Designing a minibinder against an ArsR family regulator

The target is an ArsR family transcriptional regulator from Enterobacterales.

Target sequence: MTHGVHAKVSTPVHLRKARTCYDHLAGEVAVKIYDSLCQQQWITENGSMITLSGIQYFHEMGIDVPSKHSRKICCACLDWSERRFHLGGYVGAALFSLYESKGWLTRHLGYREVTITEKGYAAFKTHFHI

Starting binder, the first template: HNKIYYMDKDKVTVETIKKFVVDFLIKELGFTEEELGEAEILYANLDGEQSQVEYDWKDVFVNAEITEDYIDFDILYYKDGKNKYKYIRALL

In silico complex, binder last:
């Protein structure tokens, strides 16, 4: 949602739904996933830590959460379009790679836009209740 | 993207990123300094692996995502009666 002072400046629809942010997912879908992770208590409210339940769940999805890493394990990243947080860090990147490898989304070389597939929408509903 | 942009890695600050963006807006997108006016900083975090700064001009919003090796810019702007979007990358 755009801010009122600049009503004429708005995020294109496809970019708003899903896009890249460095090496993790951003956009409406990513914010909903982040909120679901918090609500299910798989990550902490500030997005800085993964809970024991979260570690077990990510492992079941095929993501091994390391006990130590040079990169932050997870972090809350401000979504510039949604004005809410999406998940960054090691787990944010691992989830994005997993979504792509499972065919839940496709990236477009040289573009920020990400297309969520029909398979992806179904998977996100199953895993994240969104 | 065929154009390659560069910025000095040792001088990455809110102000130097802003100057780069203003230069781009004027030279590449045809804005004037008068049209742009002063930017408001809506968000700034330069402490970490995935640093981010947001700039807000009258008809232009810019998100900058800073990494060790590059800065990605999302530029939303209103010009010629249309909302437009431009993505660029500057190498550090």
């Amino acid at each position: 949602m755009t801010h009122g002072v600049h009503a004429k400046v708005s995020t294109p629809v496809h970019l708003r739904k899903a896009r890249t942010c460095y090496d993790h997912l951003a956009g409406e879908v990513a914010v909903k996933i982040y909120d679901s992770l918090c609500q299910q208590q798989w990550i902490t409210e500030n997005g800085s830590m993964i809970t024991l339940s979260g570690i077990q769940y990510f492992h079941e999805m095929g993501i091994d959460v390391p006990s130590k890493h040079s990169r932050k394990i997870c972090c809350a990243c401000l979504d510039w379009s949604e004005r809410r947080f999406h998940l960054g860090g090691y787990v944010g990147a691992a989830l994005f790679s997993l979504y792509e490898s499972k065919g839940w989304l496709t990236r477009h070389l040289g573009y920020r836009e990400v297309t969520i597939t029909e398979k992806g929408y179904a998977a996100f509903k199953t895993h994240f209740h969104i | 993207h065929n154009k390659i942009y560069y910025m000095d890695k040792d001088k990455v600050t809110v102000e130097t990123i802003k100057k780069f963006v203003v230069d781009f807006l004027i030279k590449e997108l045809g804005f004037t300094e008068e049209e742009l006016g002063e930017a408001e900083i809506l968000y700034a975090n330069l402490d970490g692996e995935q640093s981010q700064v947001e700039y807000d001009w009258k008809d232009v919003f810019v998100n900058a995502e800073i990494t060790e090796d590059y800065i990605d810019f999302d530029i939303l702007y209103y010009k010629d009666g249309k909302n437009k979007y431009k993505y660029i990358r500057a190498l550090l």

Every structure and outcome here comes from computer prediction, with nothing measured in a laboratory.

What does D56N/W57Y/L76H/Y85W do, given that binder Asp56 and Trp57 meet target His6, Leu76 rests against target Ser10, Thr11 and Trp80, and Tyr85 against target Pro12 and Leu15? Predicted affinity is far lower, and the template stays. No reliable pose emerges. Disturbed nonpolar packing is plausible, but no single mutation can be blamed.

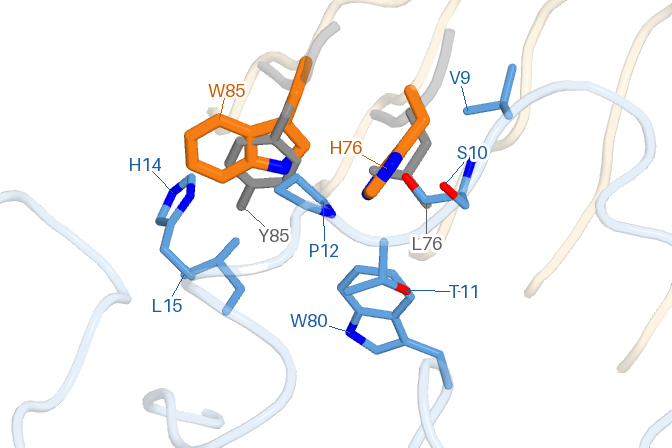
L76H and Y85W near target Ser10, Pro12, Leu15 and Trp80, with old side chains gray, new ones orange and target residues blue. In every panel, a dashed line is a polar contact in that particular model; the description keeps to bonds found in a majority of the models.

How about N63L/L76H/Y77V/Y87D, where binder Asn63 and Leu76 touch target Trp80, Tyr77 grazes target Val9, and Tyr87 lies against target Arg112? This design is predicted to bind much more weakly and cannot be placed with confidence. Both designs so far contain L76H, which raises suspicion without isolating it.

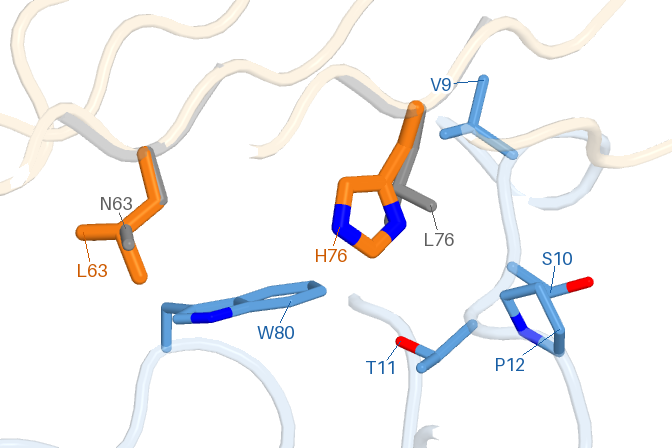
L76H and N63L, overlaid on the template's pose, near target Ser10, Thr11 and Trp80.

Binder Glu54 and Glu65 form salt bridges with target Arg83 and Arg112, Lys58 has a backbone hydrogen bond with target His6, and Tyr87 touches target Arg112. What follows from E54S/K58Y/E65D/Y87F? Predicted affinity is lower, and the pose is uncertain. Removing one carboxylate and shortening another side chain may weaken the pairing with the arginines.

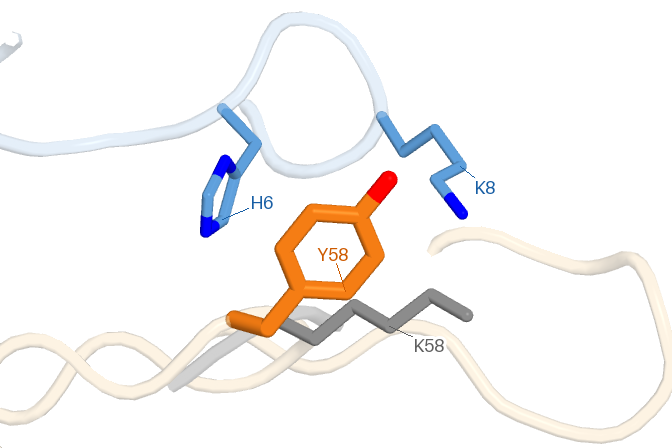
K58Y beside target His6 and Lys8.

What happens with H1Q/Y43L/N63Y/N83T? Binder His1 has no steady partner, Tyr43 touches target Leu78, Asn63 touches target Trp80, and Asn83 hydrogen-bonds to the target backbone at Lys8 and Val9. The design is predicted to bind more tightly and becomes the template. Binder Gln1 and Leu43 make no lasting contact, Tyr63 lies against target Trp80, and Thr83 meets target Ser10. Elsewhere, binder Ile66 gains a backbone hydrogen bond to target Tyr22, and Asp74 settles against target Arg112. The benefit may come from this broader adjustment.

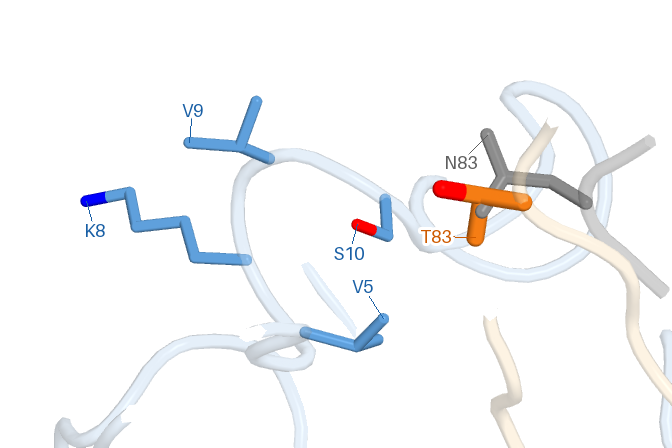
N83T near target Val5, Lys8, Val9 and Ser10.

Binder Glu49 now touches target Arg71, Ile66 has its backbone bond to target Tyr22, and Tyr87 meets target Arg112. How does E49W/I66Y/Y87D fare? Much weaker binding is predicted, with no dependable pose. Aspartate might seem a natural partner for arginine, but it gives up the ring's broad surface, and the two bulkier residues may also fit poorly.

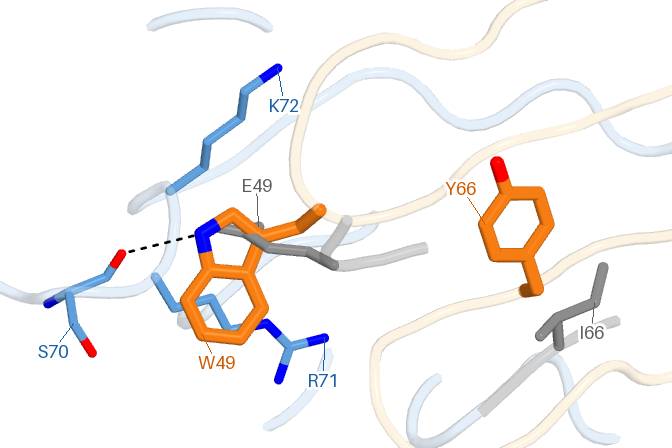
E49W and I66Y with target Ser70, Arg71 and Lys72.

And E40A/Y63F/D72S/Y78F? Binder Glu40 and Tyr78 only brush the target's N-terminal segment, while Tyr63 touches target Trp80 and Asp72 forms a salt bridge with target Arg112. Predicted affinity is far lower. The arrangement of the complex is unclear, so the loss of that charge pair is only one candidate explanation.

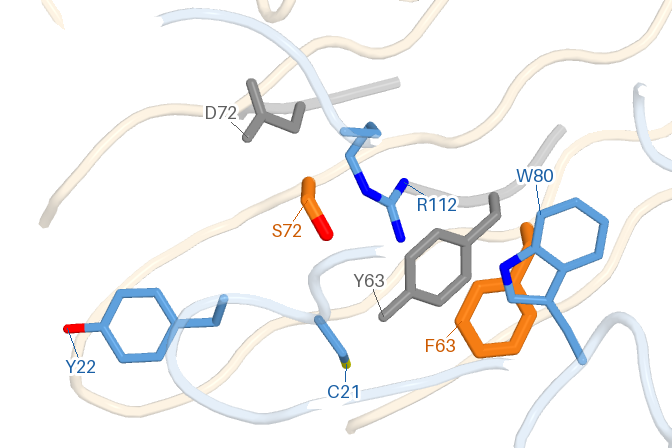
Y63F and D72S with target Cys21, Tyr22, Trp80 and Arg112.

What does E40Y do alone, replacing a binder glutamate that skims target Met1 and His3? The design is predicted to bind more weakly. Tyr40 rests against target Met1, but binder Gln50, Ser51 and Ile66 lose contacts with target Tyr22. A contact at the chain's tip probably cannot repay those losses.

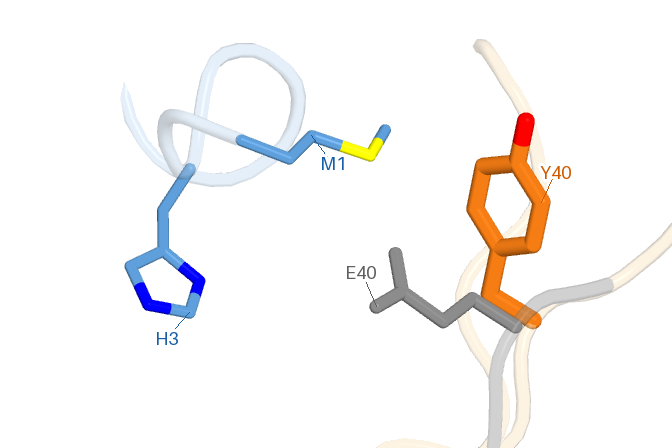
E40Y beside target Met1 and His3.

What should we expect from E54F/F61P/Y63F/E65Q? Binder Glu54 and Glu65 pair with target Arg83 and Arg112, Phe61 touches target Ala7 and Trp80, and Tyr63 shares that tryptophan. Affinity is predicted to be far lower, and no trustworthy pose results. Two negative charges disappear and a proline enters a strand, where it cannot donate a backbone hydrogen bond; either could matter.

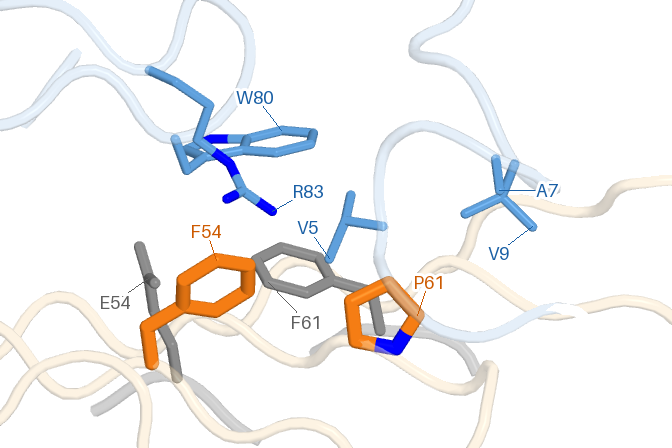
F61P and E54F near target Ala7, Trp80 and Arg83.

Besides its salt bridge with target Arg112, binder Glu65 touches target Cys21 and Tyr22 and hydrogen-bonds to the latter's backbone. What comes of E65A? Predicted affinity is lower. Alanine makes no steady contact, binder Ile66 loses its bond to target Tyr22, and Asp74 loses its packing against target Arg112. The glutamate's reach and charge appear to tie these two target loops to the binder.

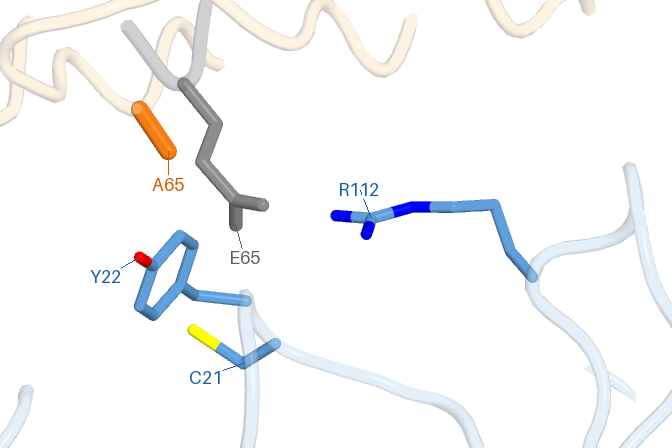
E65A with target Cys21, Tyr22 and Arg112.

Binder Asp59 sits in a loop and only grazes target Val5. Does D59M make a difference? It does: the design is predicted to bind far more weakly and has no well-defined pose. So faint a contact does not explain this, though the aspartate may help shape the binder's own loop.

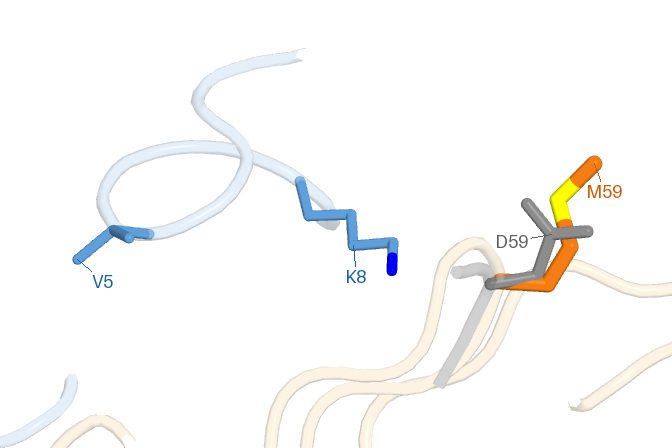
D59M near target Val5 and Lys8.

In another loop, binder Gln50 lies against target Tyr22 and hydrogen-bonds to target His24. Does Q50M make a difference? Predicted affinity is higher, and this becomes the template. Met50 keeps the Tyr22 contact without the hydrogen bond. Binder Leu46 gains a backbone bond to target Lys72 and contact with Cys77, and binder Asp47 meets target Arg71, while binder Ser51 and Ile66 lose their backbone bonds to Tyr22. A flexible, nonpolar side chain probably suits the aromatic ring and lets the loop resettle.

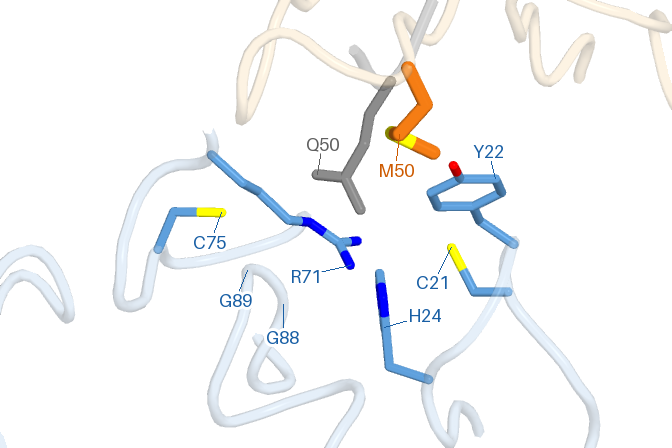
Q50M among target Tyr22, His24, Arg71 and Cys75.

What about L76Y, where the binder's leucine now lightly contacts target His6, Ser10, Thr11 and Pro12? Far weaker binding is predicted, and the binder finds no convincing placement. This strand position may lack room for a large ring with a polar tip, which would also fit the earlier histidine designs.

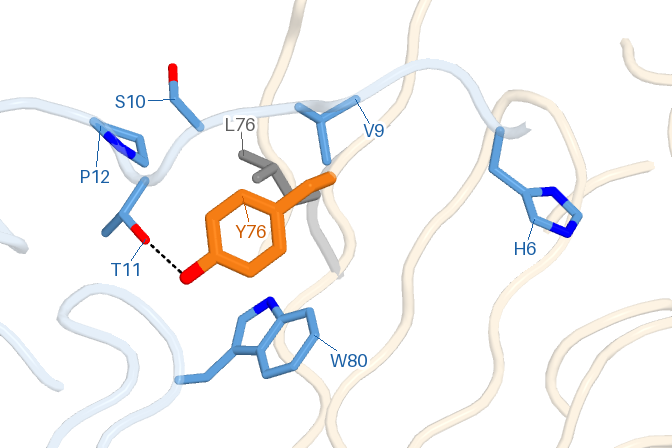
L76Y near target His6, Ser10, Thr11, Pro12 and Trp80.

How does E49Y/Y63N/E68K turn out? Binder Glu49 hydrogen-bonds to target Tyr22 and pairs with Arg71, but sits near the target's like-charged Asp23. Binder Tyr63 touches target Trp80, and Glu68 has no steady partner. The design is predicted to bind more tightly and takes over as template. Tyr49 lies against target Tyr22 and Arg71 and hydrogen-bonds to Ser70, the restored Asn63 still touches Trp80, and Lys68 stays unengaged. Binder Gln52 gains a bond to the backbone of target Leu78, although binder Asp72 lets go of target Arg112 and Glu65 loses its packing with Tyr22. Trading charge repulsion for aromatic contact at position 49 is a plausible cause, but it is not tested alone.

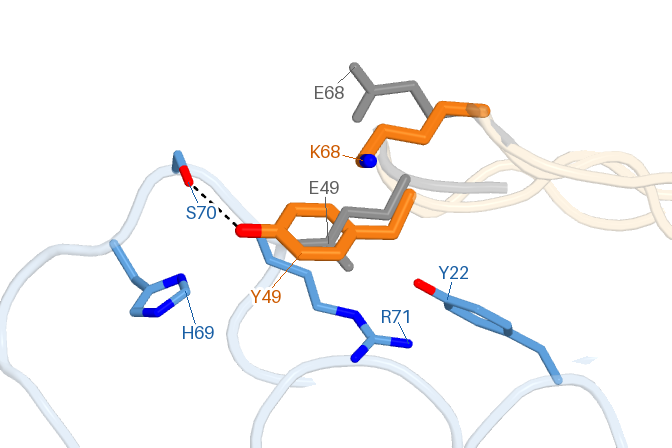
E49Y and E68K with target Tyr22, His69, Ser70 and Arg71.

What does E40Q/A44L/K58Y/N63M bring? Binder Glu40 now has no stable contact, Ala44 touches target Leu78, Lys58 bonds backbone to backbone with target Gly4, and Asn63 touches target Trp80. Predicted affinity is much lower. Gln40 remains unengaged, and Leu44 and Met63 keep the same partners, but Tyr58 merely skims target Met1 through Gly4. Binder Phe61 loses target Ala7, while Asp47 gains a backbone bond with target Lys72. A looser hold on the target's N-terminal segment may be responsible.

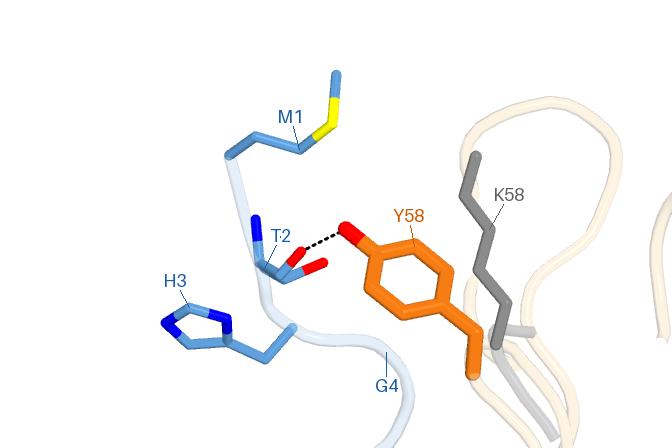
K58Y beside target Met1, Thr2, His3 and Gly4.

Binder Asp47 pairs with target Arg71 and touches Cys75, Met50 meets target Tyr22, and Phe61 spans target Val5, Ala7 and Trp80. Where does D47A/M50F/F61V lead? To much lower predicted affinity, without a reliable pose. A lost salt bridge, a stiffer residue at 50 and a smaller one at 61 could each contribute.

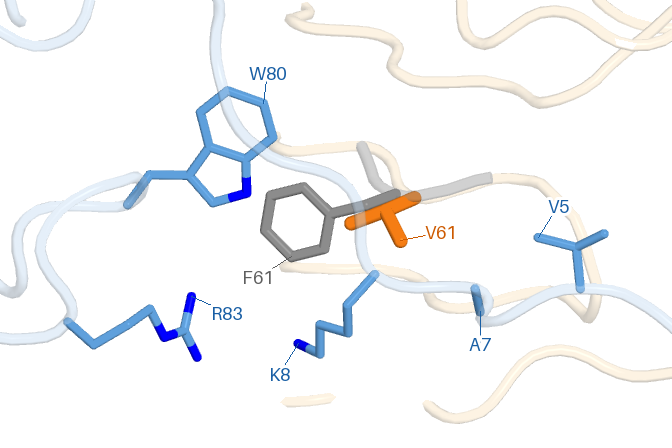
F61V near target Val5, Ala7 and Trp80.

And M50L/D56E/D59A/Y87Q, where binder Met50 touches target Tyr22, Asp56 and Asp59 brush target Val5, and Tyr87 rests against target Arg112? The design is predicted to bind far more weakly, and its contacts cannot be read with confidence. Losing Asp59 is a reasonable suspect given D59M, though the other mutations may share the blame.

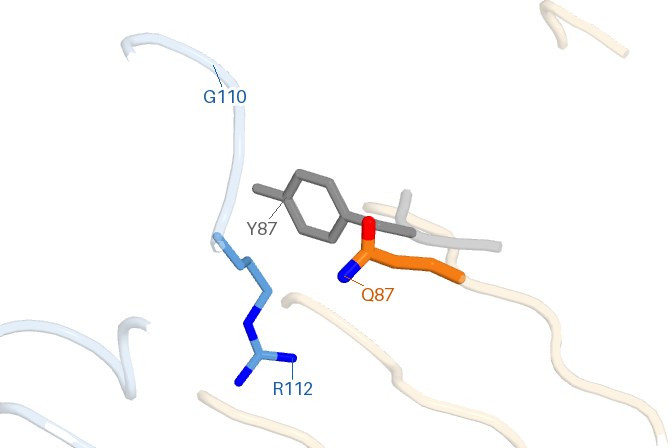
Y87Q beside target Gly110 and Arg112.

The best design overall is the template produced by E49Y/Y63N/E68K. It differs from the start by H1Q/Y43L/E49Y/Q50M/E68K/N83T, with position 63 back to asparagine. Its predicted affinity is far higher than the starting binder's, and its interface is modelled with confidence.

Final sequence: QNKIYYMDKDKVTVETIKKFVVDFLIKELGFTEEELGEAEILLANLDGYMSQVEYDWKDVFVNAEITKDYIDFDILYYKDGKTKYKYIRALL

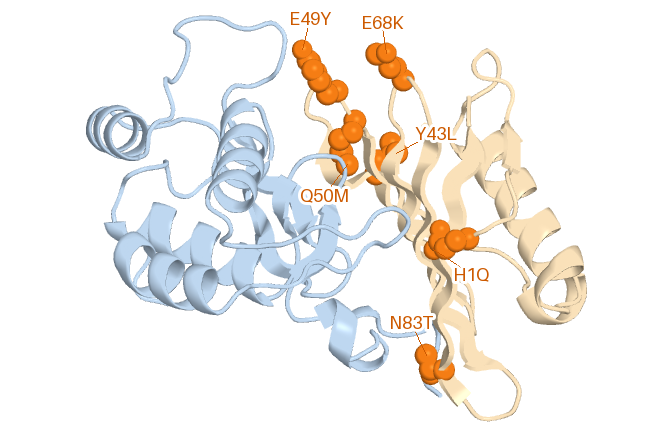
The final complex, with the target pale blue, the binder pale orange and side chains that differ from the start as orange spheres.

So what does this target want? The predictions favor surrounding target Trp80 with the binder's aromatic Phe61 and Tyr85, aliphatic Leu76, and polar Asn63 and Asp74. They favor acidic binder residues facing the target's arginines: Asp47 for Arg71, Glu54 for Arg83, and Glu65 and Asp74 for Arg112, with the ring of Tyr87 alongside. Near target Tyr22, they favor flexible, nonpolar Met50 and, less certainly, aromatic Tyr49.

Single mutations argue against trimming binder Glu65 to alanine, placing tyrosine at 40 or 76, or replacing Asp59 with methionine. Combined mutations suggest similar caution at binder Lys58, Phe61 and Tyr87. Even a residue that makes little contact with the target can matter greatly to predicted binding.